Student: The target is a GNAT family acetyltransferase from the Terrabacteria group: MGNTNIRVATVEDARYIQEIYAPYVLNTAITFEEVVPSVEEFQERIAKTLEAFPYLVLEEEKEIVGYAYAGRFSQRAAFDWSTEVSIYISLEHQRKGFGKLLYTELEKQLLKLGYQNIYACVAVPEVEDEYLTNNSLSYHQYLGFKECGRFENCGCKFNRWYHIVWLQKHAATKIPTDRPKKFKGL

The starting design is a 92-residue minibinder: SPYGIDAPGTEERIQGLRRYNRQLQAEYRNAASMSPEEREALKAELRAGLAEVQAAQAKSSKSDTTKSGEIERQVADLAVLMIKRLLRKLSQ

Predicted complex (target, then binder):
Amino acid sequence: MGNTNIRVATVEDARYIQEIYAPYVLNTAITFEEVVPSVEEFQERIAKTLEAFPYLVLEEEKEIVGYAYAGRFSQRAAFDWSTEVSIYISLEHQRKGFGKLLYTELEKQLLKLGYQNIYACVAVPEVEDEYLTNNSLSYHQYLGFKECGRFENCGCKFNRWYHIVWLQKHAATKIPTDRPKKFKGL
Amino acid sequence: SPYGIDAPGTEERIQGLRRYNRQLQAEYRNAASMSPEEREALKAELRAGLAEVQAAQAKSSKSDTTKSGEIERQVADLAVLMIKRLLRKLSQ
């Protein structure tokens, strides 16, 4: 790999993060969004996430080539130890181990903050097509996630039905003593 | 256009642009293995493709506020971005 660096995202990164996300929205069913959010909306999402959760970017040779972030699994207080993660690698920079680098740092930060349960939500097809393969599912399983739930035909995009699977890594085995801390930076 | 980006219907144009974007991504992945002759041929194709997409953008209505109209503008913008990235890569 060339020179790589992981750092905390800033709102000035929003344009580049949007450019990574855009082809996922417009050409794939990996996300169920149909229209690319504006740069301003990405600025707001980054700032909101960073109030309590990591939002990280991976740079190679000073170019942002991927990003990853976490958020609450759900709003009710009993879910306070559960988090959902999302990872996007530039489609032009696939198969370089960037997802593992980003996820490893994100996981490290979440465990350090006190999160006990880590989830990912992944779209899967009944039969692979030009918009969605099983690559994302297989990649999350490679990272150590295991399927814990499935919602069949819950999303319609490109005039086709897709499933969502919920994947889990790290499941609590002990009663926690403290609430997770807010993310303060790397 | 081999990818149908000049088709008369909005949905057909969107699908053509999506196919073109997939081809551009594949060409980006393969660029490092191209001979100098292949690189020059691809540059010429990309310049022609860029002119074609930009001409189609100039003819389309910016006042189309439907979801399909927004998607068409976005897939065209993505194609322009990808063409420019690939041209830079081939020039190095």
């Amino acid at each position: 790999m060339g020179n790589t660096n992981i750092r905390v995202a800033t709102v000035e990164d929003a344009r580049y993060i949007q450019e990574i996300y855009a082809p996922y929205v417009l050409n794939t069913a990996i996300t169920f969004e149909e229209v690319v959010p504006s740069v301003e909306e990405f600025q707001e999402r980054i700032a909101k996430t960073l109030e309590a959760f990591p939002y990280l970017v991976l740079e190679e040779e000073k170019e942002i080539v991927g990003y990853a972030y976490a958020g609450r699994f759900s709003q009710r207080a009993a879910f306070d130890w559960s988090t959902e993660v999302s990872i996007y690698i530039s489609l032009e920079h696939q198969r370089k181990g960037f997802g593992k680098l980003l996820y490893t740092e994100l996981e490290k930060q979440l465990l350090k903050l006190g999160y006990q349960n880590i989830y990912a939500c992944v779209a899967v097809p009944e039969v692979e097509d030009e918009y969605l393969t099983n690559n994302s599912l297989s990649y999350h399983q490679y990272l150590g996630f295991k399927e814990c739930g499935r919602f069949e035909n819950c999303g319609c995009k490109f005039n086709r039905w897709y499933h969502i699977v919920w994947l889990q890594k790290h499941a609590a085995t002990k009663i926690p003593t403290d609430r997770p801390k807010k993310f303060k930076g790397l | 256009s081999p990818y149908g980006i000049d088709a008369p219907g909005t949905e057909e144009r969107i699908q053509g642009l999506r196919r073109y974007n997939r081809q551009l991504q594949a060409e980006y992945r393969n660029a490092a293995s191209m001979s100098p002759e292949e690189r020059e041929a691809l540059k010429a194709e990309l310049r022609a493709g860029l002119a074609e997409v930009q001409a189609a953008q100039a003819k389309s209505s910016k006042s189309d506020t439907t979801k399909s109209g927004e998607i068409e503008r976005q897939v065209a913008d993505l194609a322009v971005l990808m063409i420019k990235r690939l041209l830079r890569k081939l020039s190095q």

Where do they meet?

Tutor: The binder's first and third helices lie against a target helix bearing E19, P23 and L26, and against loops including E34 to V36, L91, E92, E130, Y131 and F158. All structures and binding outcomes here are computational estimates, and none has been measured.

Student: Each mutant is built on the incumbent, the best design so far, and compared with it. Does the Y28K mutant still hold onto the target as well as the start?

Tutor: No, it is predicted to hold on less well. On binder helix 1, Y28 rests against target E92. Lysine keeps that contact and adds a salt bridge, but binder M82 and R85 lose their contacts with E92, and binder Q25 leaves target L91. The new charge pair may simply displace an existing one. The start remains the incumbent.

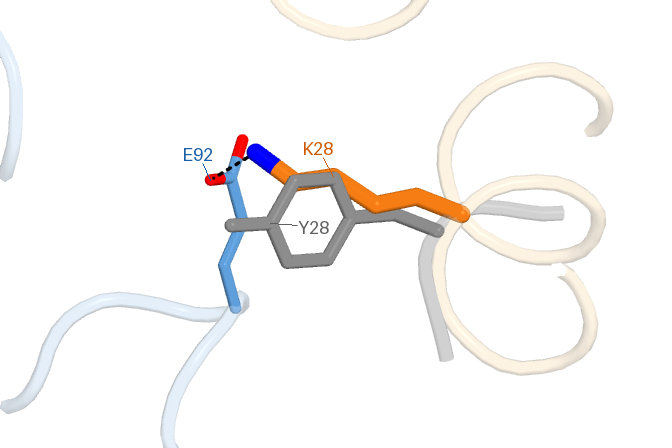
Y28K beside target E92, with the old side chain gray, the new one orange and target residues blue. Dashes in these pictures mark polar contacts in a single prediction; only those that persist from model to model count as bonds in the text.

Student: Might the Y28N mutant be expected to bind more poorly?

Tutor: No; predicted binding is similar, and the incumbent stays. Asparagine still lies against target E92, so the ring seems dispensable. The same neighbouring contacts disappear as with lysine, so those losses alone cannot explain why lysine fares worse.

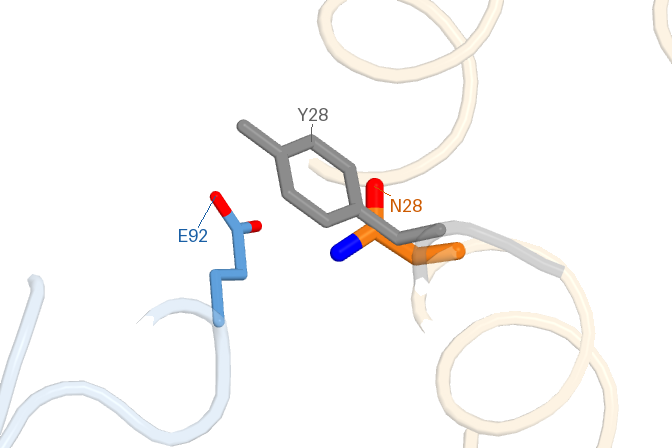
Y28N beside target E92.

Student: Is complex formation favoured or disfavoured by R18L?

Tutor: Strongly disfavoured, in the prediction. R18, on binder helix 1, hydrogen-bonds to the backbone of target L26 and leans on target F158. Leucine touches target L26 and N27 instead, but its side chain is shorter and cannot donate a hydrogen bond. Arginine's reach and polar tip probably both matter, and it stays.

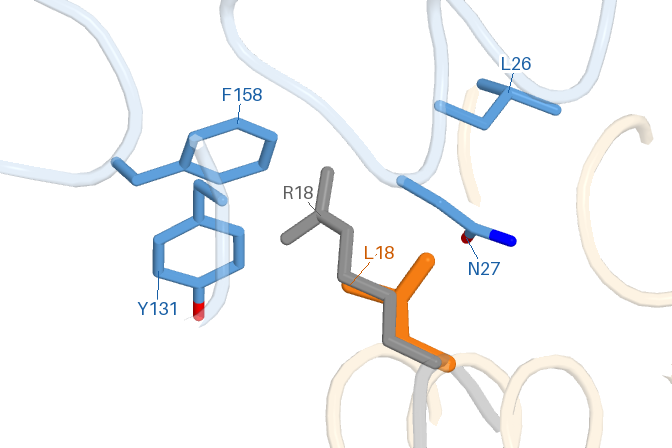
R18L among target L26, N27, Y131 and F158.

Student: How do E27N and M82L together affect recognition of the target?

Tutor: Predicted recognition improves, and this mutant becomes the incumbent. Binder position 27, on helix 1, has no steady target contact before or after. On helix 3, M82 rests on target E92, which leucine only grazes. These contacts don't explain the gain, and neither edit can be credited alone.

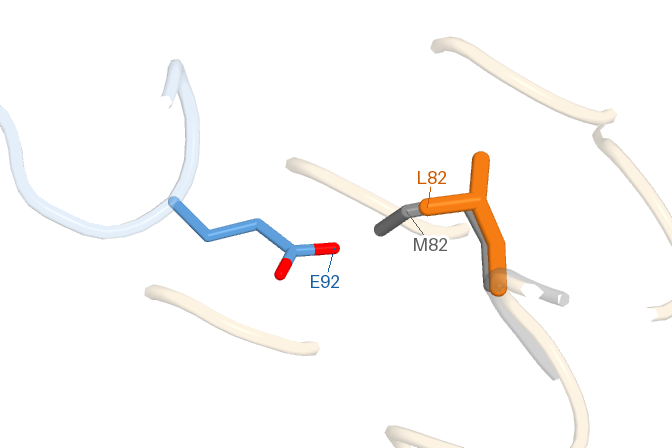
M82L beside target E92.

Student: With L78F and R85Y, does the binder hold on as well as before?

Tutor: No, it is predicted to hold on far less well, so both edits are dropped. On binder helix 3, L78 sits against target P23 and L26, while R85 forms salt bridges with target E19 and E92. The mutant cannot be placed reliably, so its contacts are unknown. Tyrosine lacks the charge for those bridges, and phenylalanine may fit the leucine's place badly.

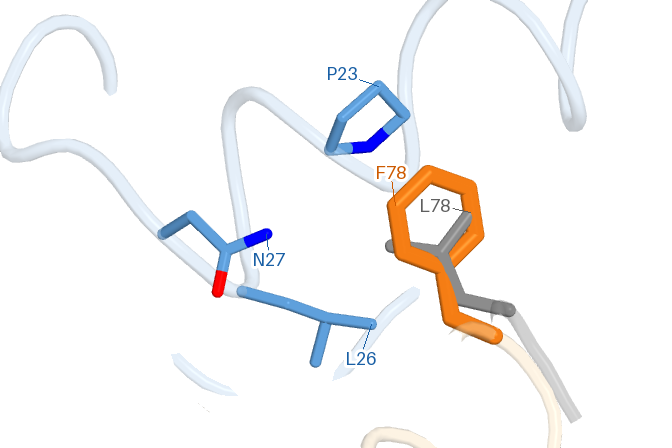
L78F near target P23, L26 and N27.

Student: Might Q74Y with L82N be expected to bind more poorly?

Tutor: Yes, much poorer binding is expected, and the incumbent stands. Q74, on binder helix 3, nestles against target L26 and V36 and hydrogen-bonds to the V36 backbone, whereas binder L82 only brushes target E92. No dependable arrangement emerges for the mutant. Position 74 has more to lose, but this pair cannot assign the blame.

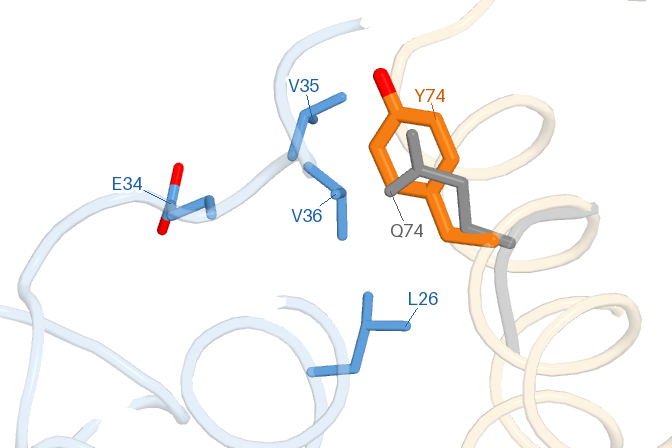
Q74Y laid onto the earlier design's pose, near target L26, E34, V35 and V36.

Student: Does Y28M favour or disfavour complex formation?

Tutor: Neither; modelled formation is about the same, so tyrosine stays. Methionine lies against target E92 as the ring does. Together with asparagine, it suggests that this binder position accepts quite different uncharged side chains.

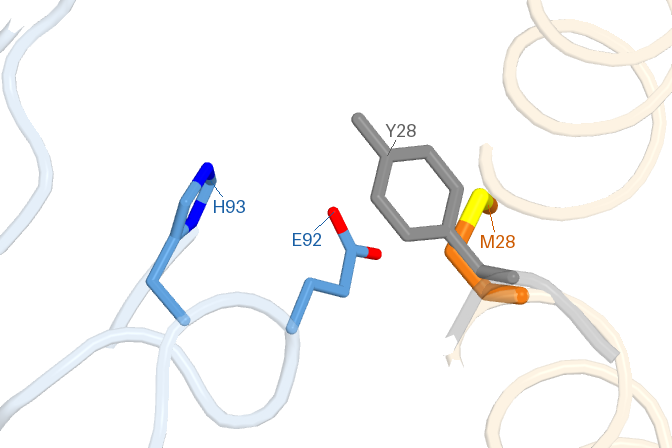
Y28M beside target E92 and H93.

Student: What does Q74Y alone do to recognition?

Tutor: Predicted recognition suffers greatly, and the edit is rejected. Again the binder has no trustworthy placement, so tyrosine does that damage without help from L82N. Glutamine's slim amide can reach the backbone of target V36, and a rigid ring probably cannot reproduce that geometry.

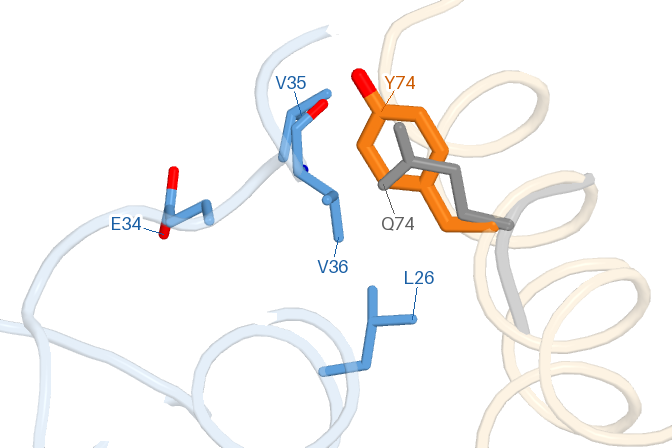
Q74Y superimposed on the earlier design's pose, with target L26, E34, V35 and V36.

Student: Does a mutant with Y28K and Q74M hold on as well as the incumbent?

Tutor: No, its computed hold is far weaker, and neither edit is kept. Its position is too uncertain to describe contacts. Methionine is roughly glutamine's size but lacks the amide that bonds to target V36. That may contribute, although Y28K, beside target E92, is already unfavourable alone in the starting design.

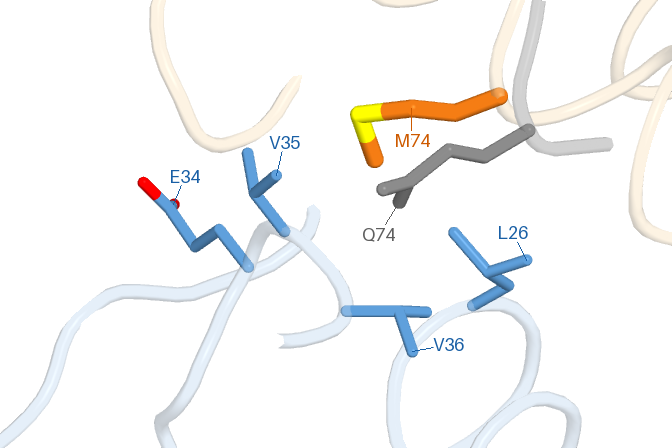
Q74M laid onto the earlier design's pose, near target L26, E34, V35 and V36.

Student: Should we expect poorer binding from V75S?

Tutor: No; better binding is expected, and serine joins the incumbent. V75, on binder helix 3, presses on target L26, which serine scarcely reaches. Elsewhere, binder R18 gains a backbone hydrogen bond with target N27, and binder K67 settles against target E34 and V35. A smaller side chain may let the surrounding interface seat more closely.

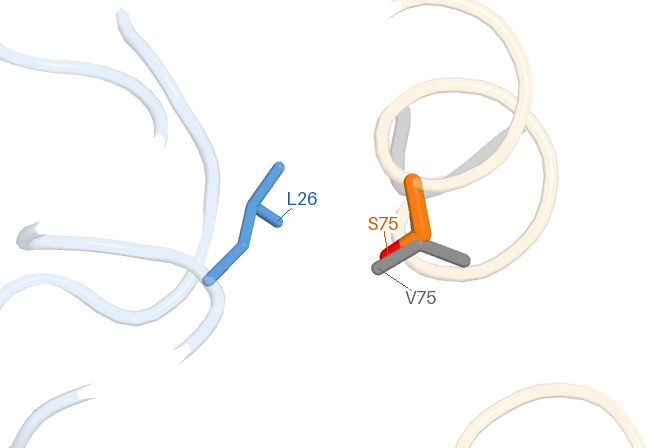
V75S beside target L26.

Student: Is the complex favoured or disfavoured by Q25I?

Tutor: Favoured, according to the prediction, and the edit is carried forward. Q25, on binder helix 1, contacts target L91, while isoleucine contacts both L91 and E92. A branched hydrocarbon plausibly suits that leucine and the nonpolar stem of the glutamate better than an amide does.

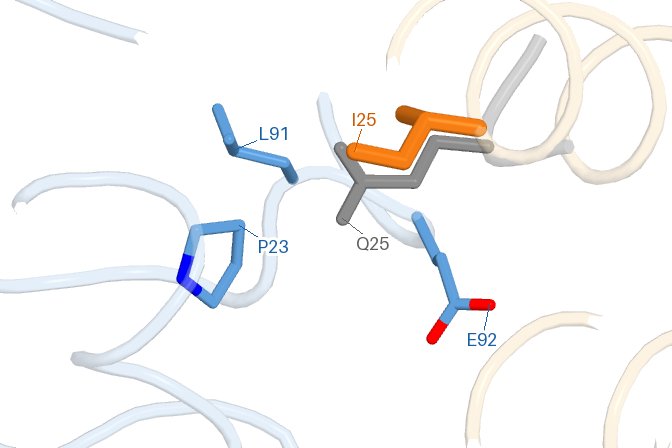
Q25I near target P23, L91 and E92.

Student: I wonder how Q74T with L81D affects recognition.

Tutor: Modelled recognition suffers badly, so the incumbent is unchanged. The shorter threonine only skims target L26 and V36 and loses the backbone hydrogen bond. L81, also on binder helix 3, rests against target E19, and aspartate puts a negative charge near that acid. Binder Q15 and R22 also lose their respective contacts with target Y131 and E130. Either edit could be costly.

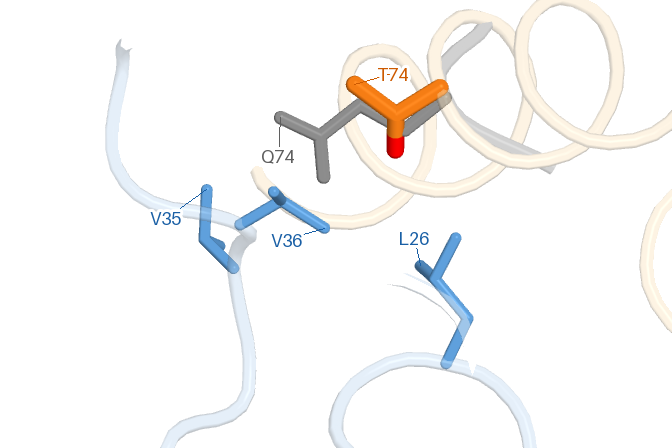
Q74T near target L26, V35 and V36.

Student: With L78F alone, does the binder still hold on as well?

Tutor: No, it is predicted to hold on less well, and leucine stays. Leucine spans target P23 and L26, whereas phenylalanine keeps only P23, and binder I25 loses touch with target E92. Both side chains are hydrophobic, so shape is the likely difference.

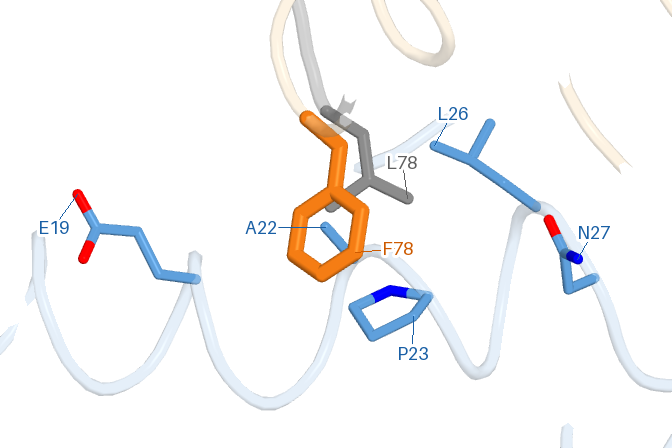
L78F among target E19, A22, P23, L26 and N27.

Student: Might K67H with I71W bind more poorly?

Tutor: Yes, poorer binding is expected, and neither helix 3 edit is adopted. Binder K67 lies along target E34 and V35 and forms a salt bridge with E34, while histidine hardly touches either. Binder I71 has only light contacts in the incumbent, and tryptophan rests on target E34 and hydrogen-bonds to its backbone. Binder R85 also trades target E19 for E63. The tryptophan's new contacts apparently don't offset the other changes.

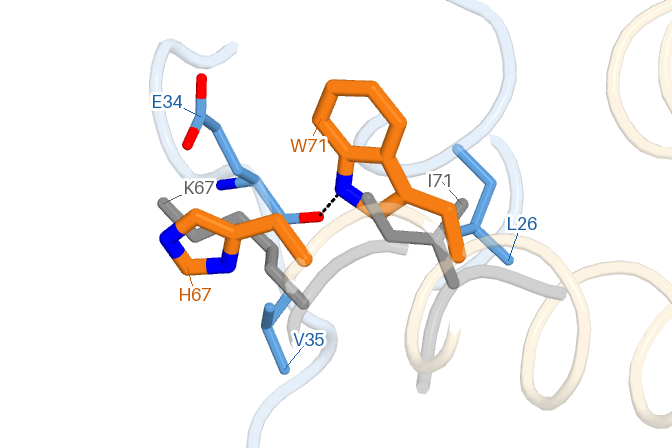
K67H and I71W near target L26, E34 and V35.

Student: Do L81F and L82K together favour or disfavour the complex?

Tutor: They are predicted to disfavour it, so both leucines stay. Phenylalanine keeps the contact with target E19. Lysine replaces leucine's packing against target E92 with a salt bridge and reaches target P23, while binder L78 gains target A22. However, binder R22 loses target E130, and binder R85 switches from target E19 to E63. That rearrangement may outweigh the gains, though the edits' effects cannot be separated.

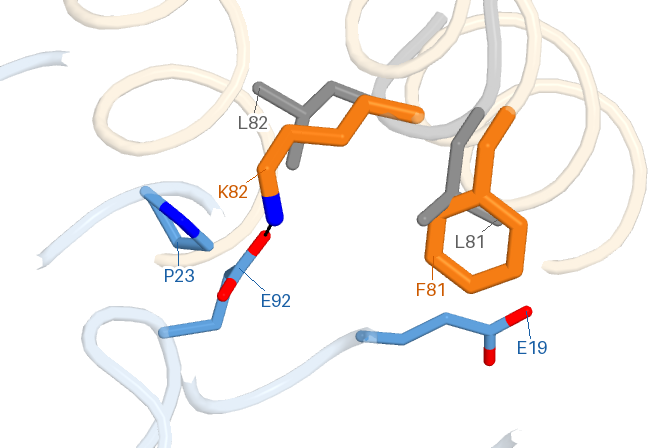
L81F and L82K near target E19, P23 and E92.

Student: How does Q74Y affect recognition now that the incumbent carries S75 and I25?

Tutor: Predicted recognition suffers, and glutamine stays. This time the mutant can be placed: tyrosine lies against target L26 and V36 but makes no hydrogen bond to the V36 backbone. That supports the inference that packing alone is not enough here.

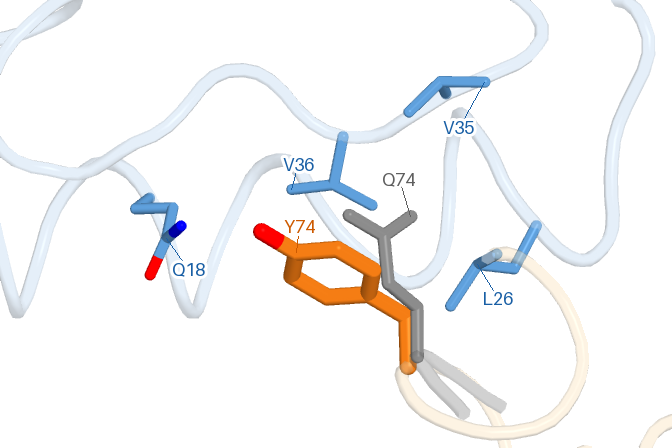
Q74Y near target Q18, L26, V35 and V36.

Student: Which design ranks best overall?

Tutor: The incumbent with Q25I, E27N, V75S and M82L. It is predicted to bind far better than the start, and its interface is modelled with confidence. Its sequence is: SPYGIDAPGTEERIQGLRRYNRQLIANYRNAASMSPEEREALKAELRAGLAEVQAAQAKSSKSDTTKSGEIERQSADLAVLLIKRLLRKLSQ

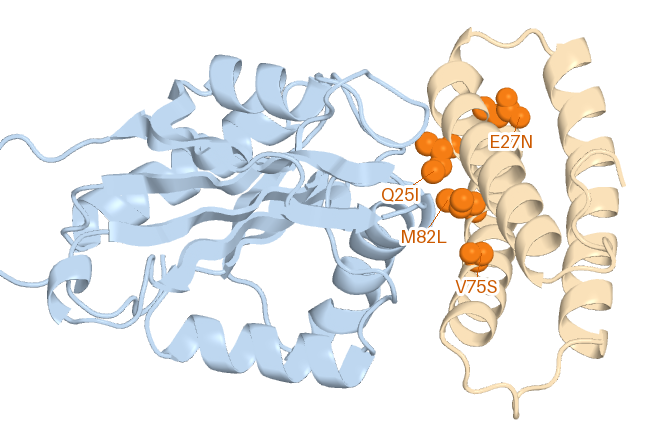
The whole final complex, with the target pale blue, the binder pale orange and side chains that differ from the start as orange spheres.

Student: What does this target want from a binder?

Tutor: The predictions favour polar side chains that reach the target's backbone: arginine at binder position 18 for target L26, and glutamine at 74 for target V36. They also favour well-fitted aliphatic residues, with leucine at 78 across target P23 and L26 and isoleucine at 25 against target L91 and E92, along with a small serine at 75. Binder position 28 tolerates tyrosine, asparagine or methionine.

The best design also pairs binder K67 with target E34 and binder R85 with target E19 and E92, and has leucines at 81 and 82, though the evidence for these comes only from paired edits. The predictions argue against aromatic rings at binder positions 74 and 78, leucine at 18, lysine at 28 and, less certainly, an acid facing target E19 or a lysine at 82. An added salt bridge or a bulkier side chain has to be weighed against the contacts it displaces.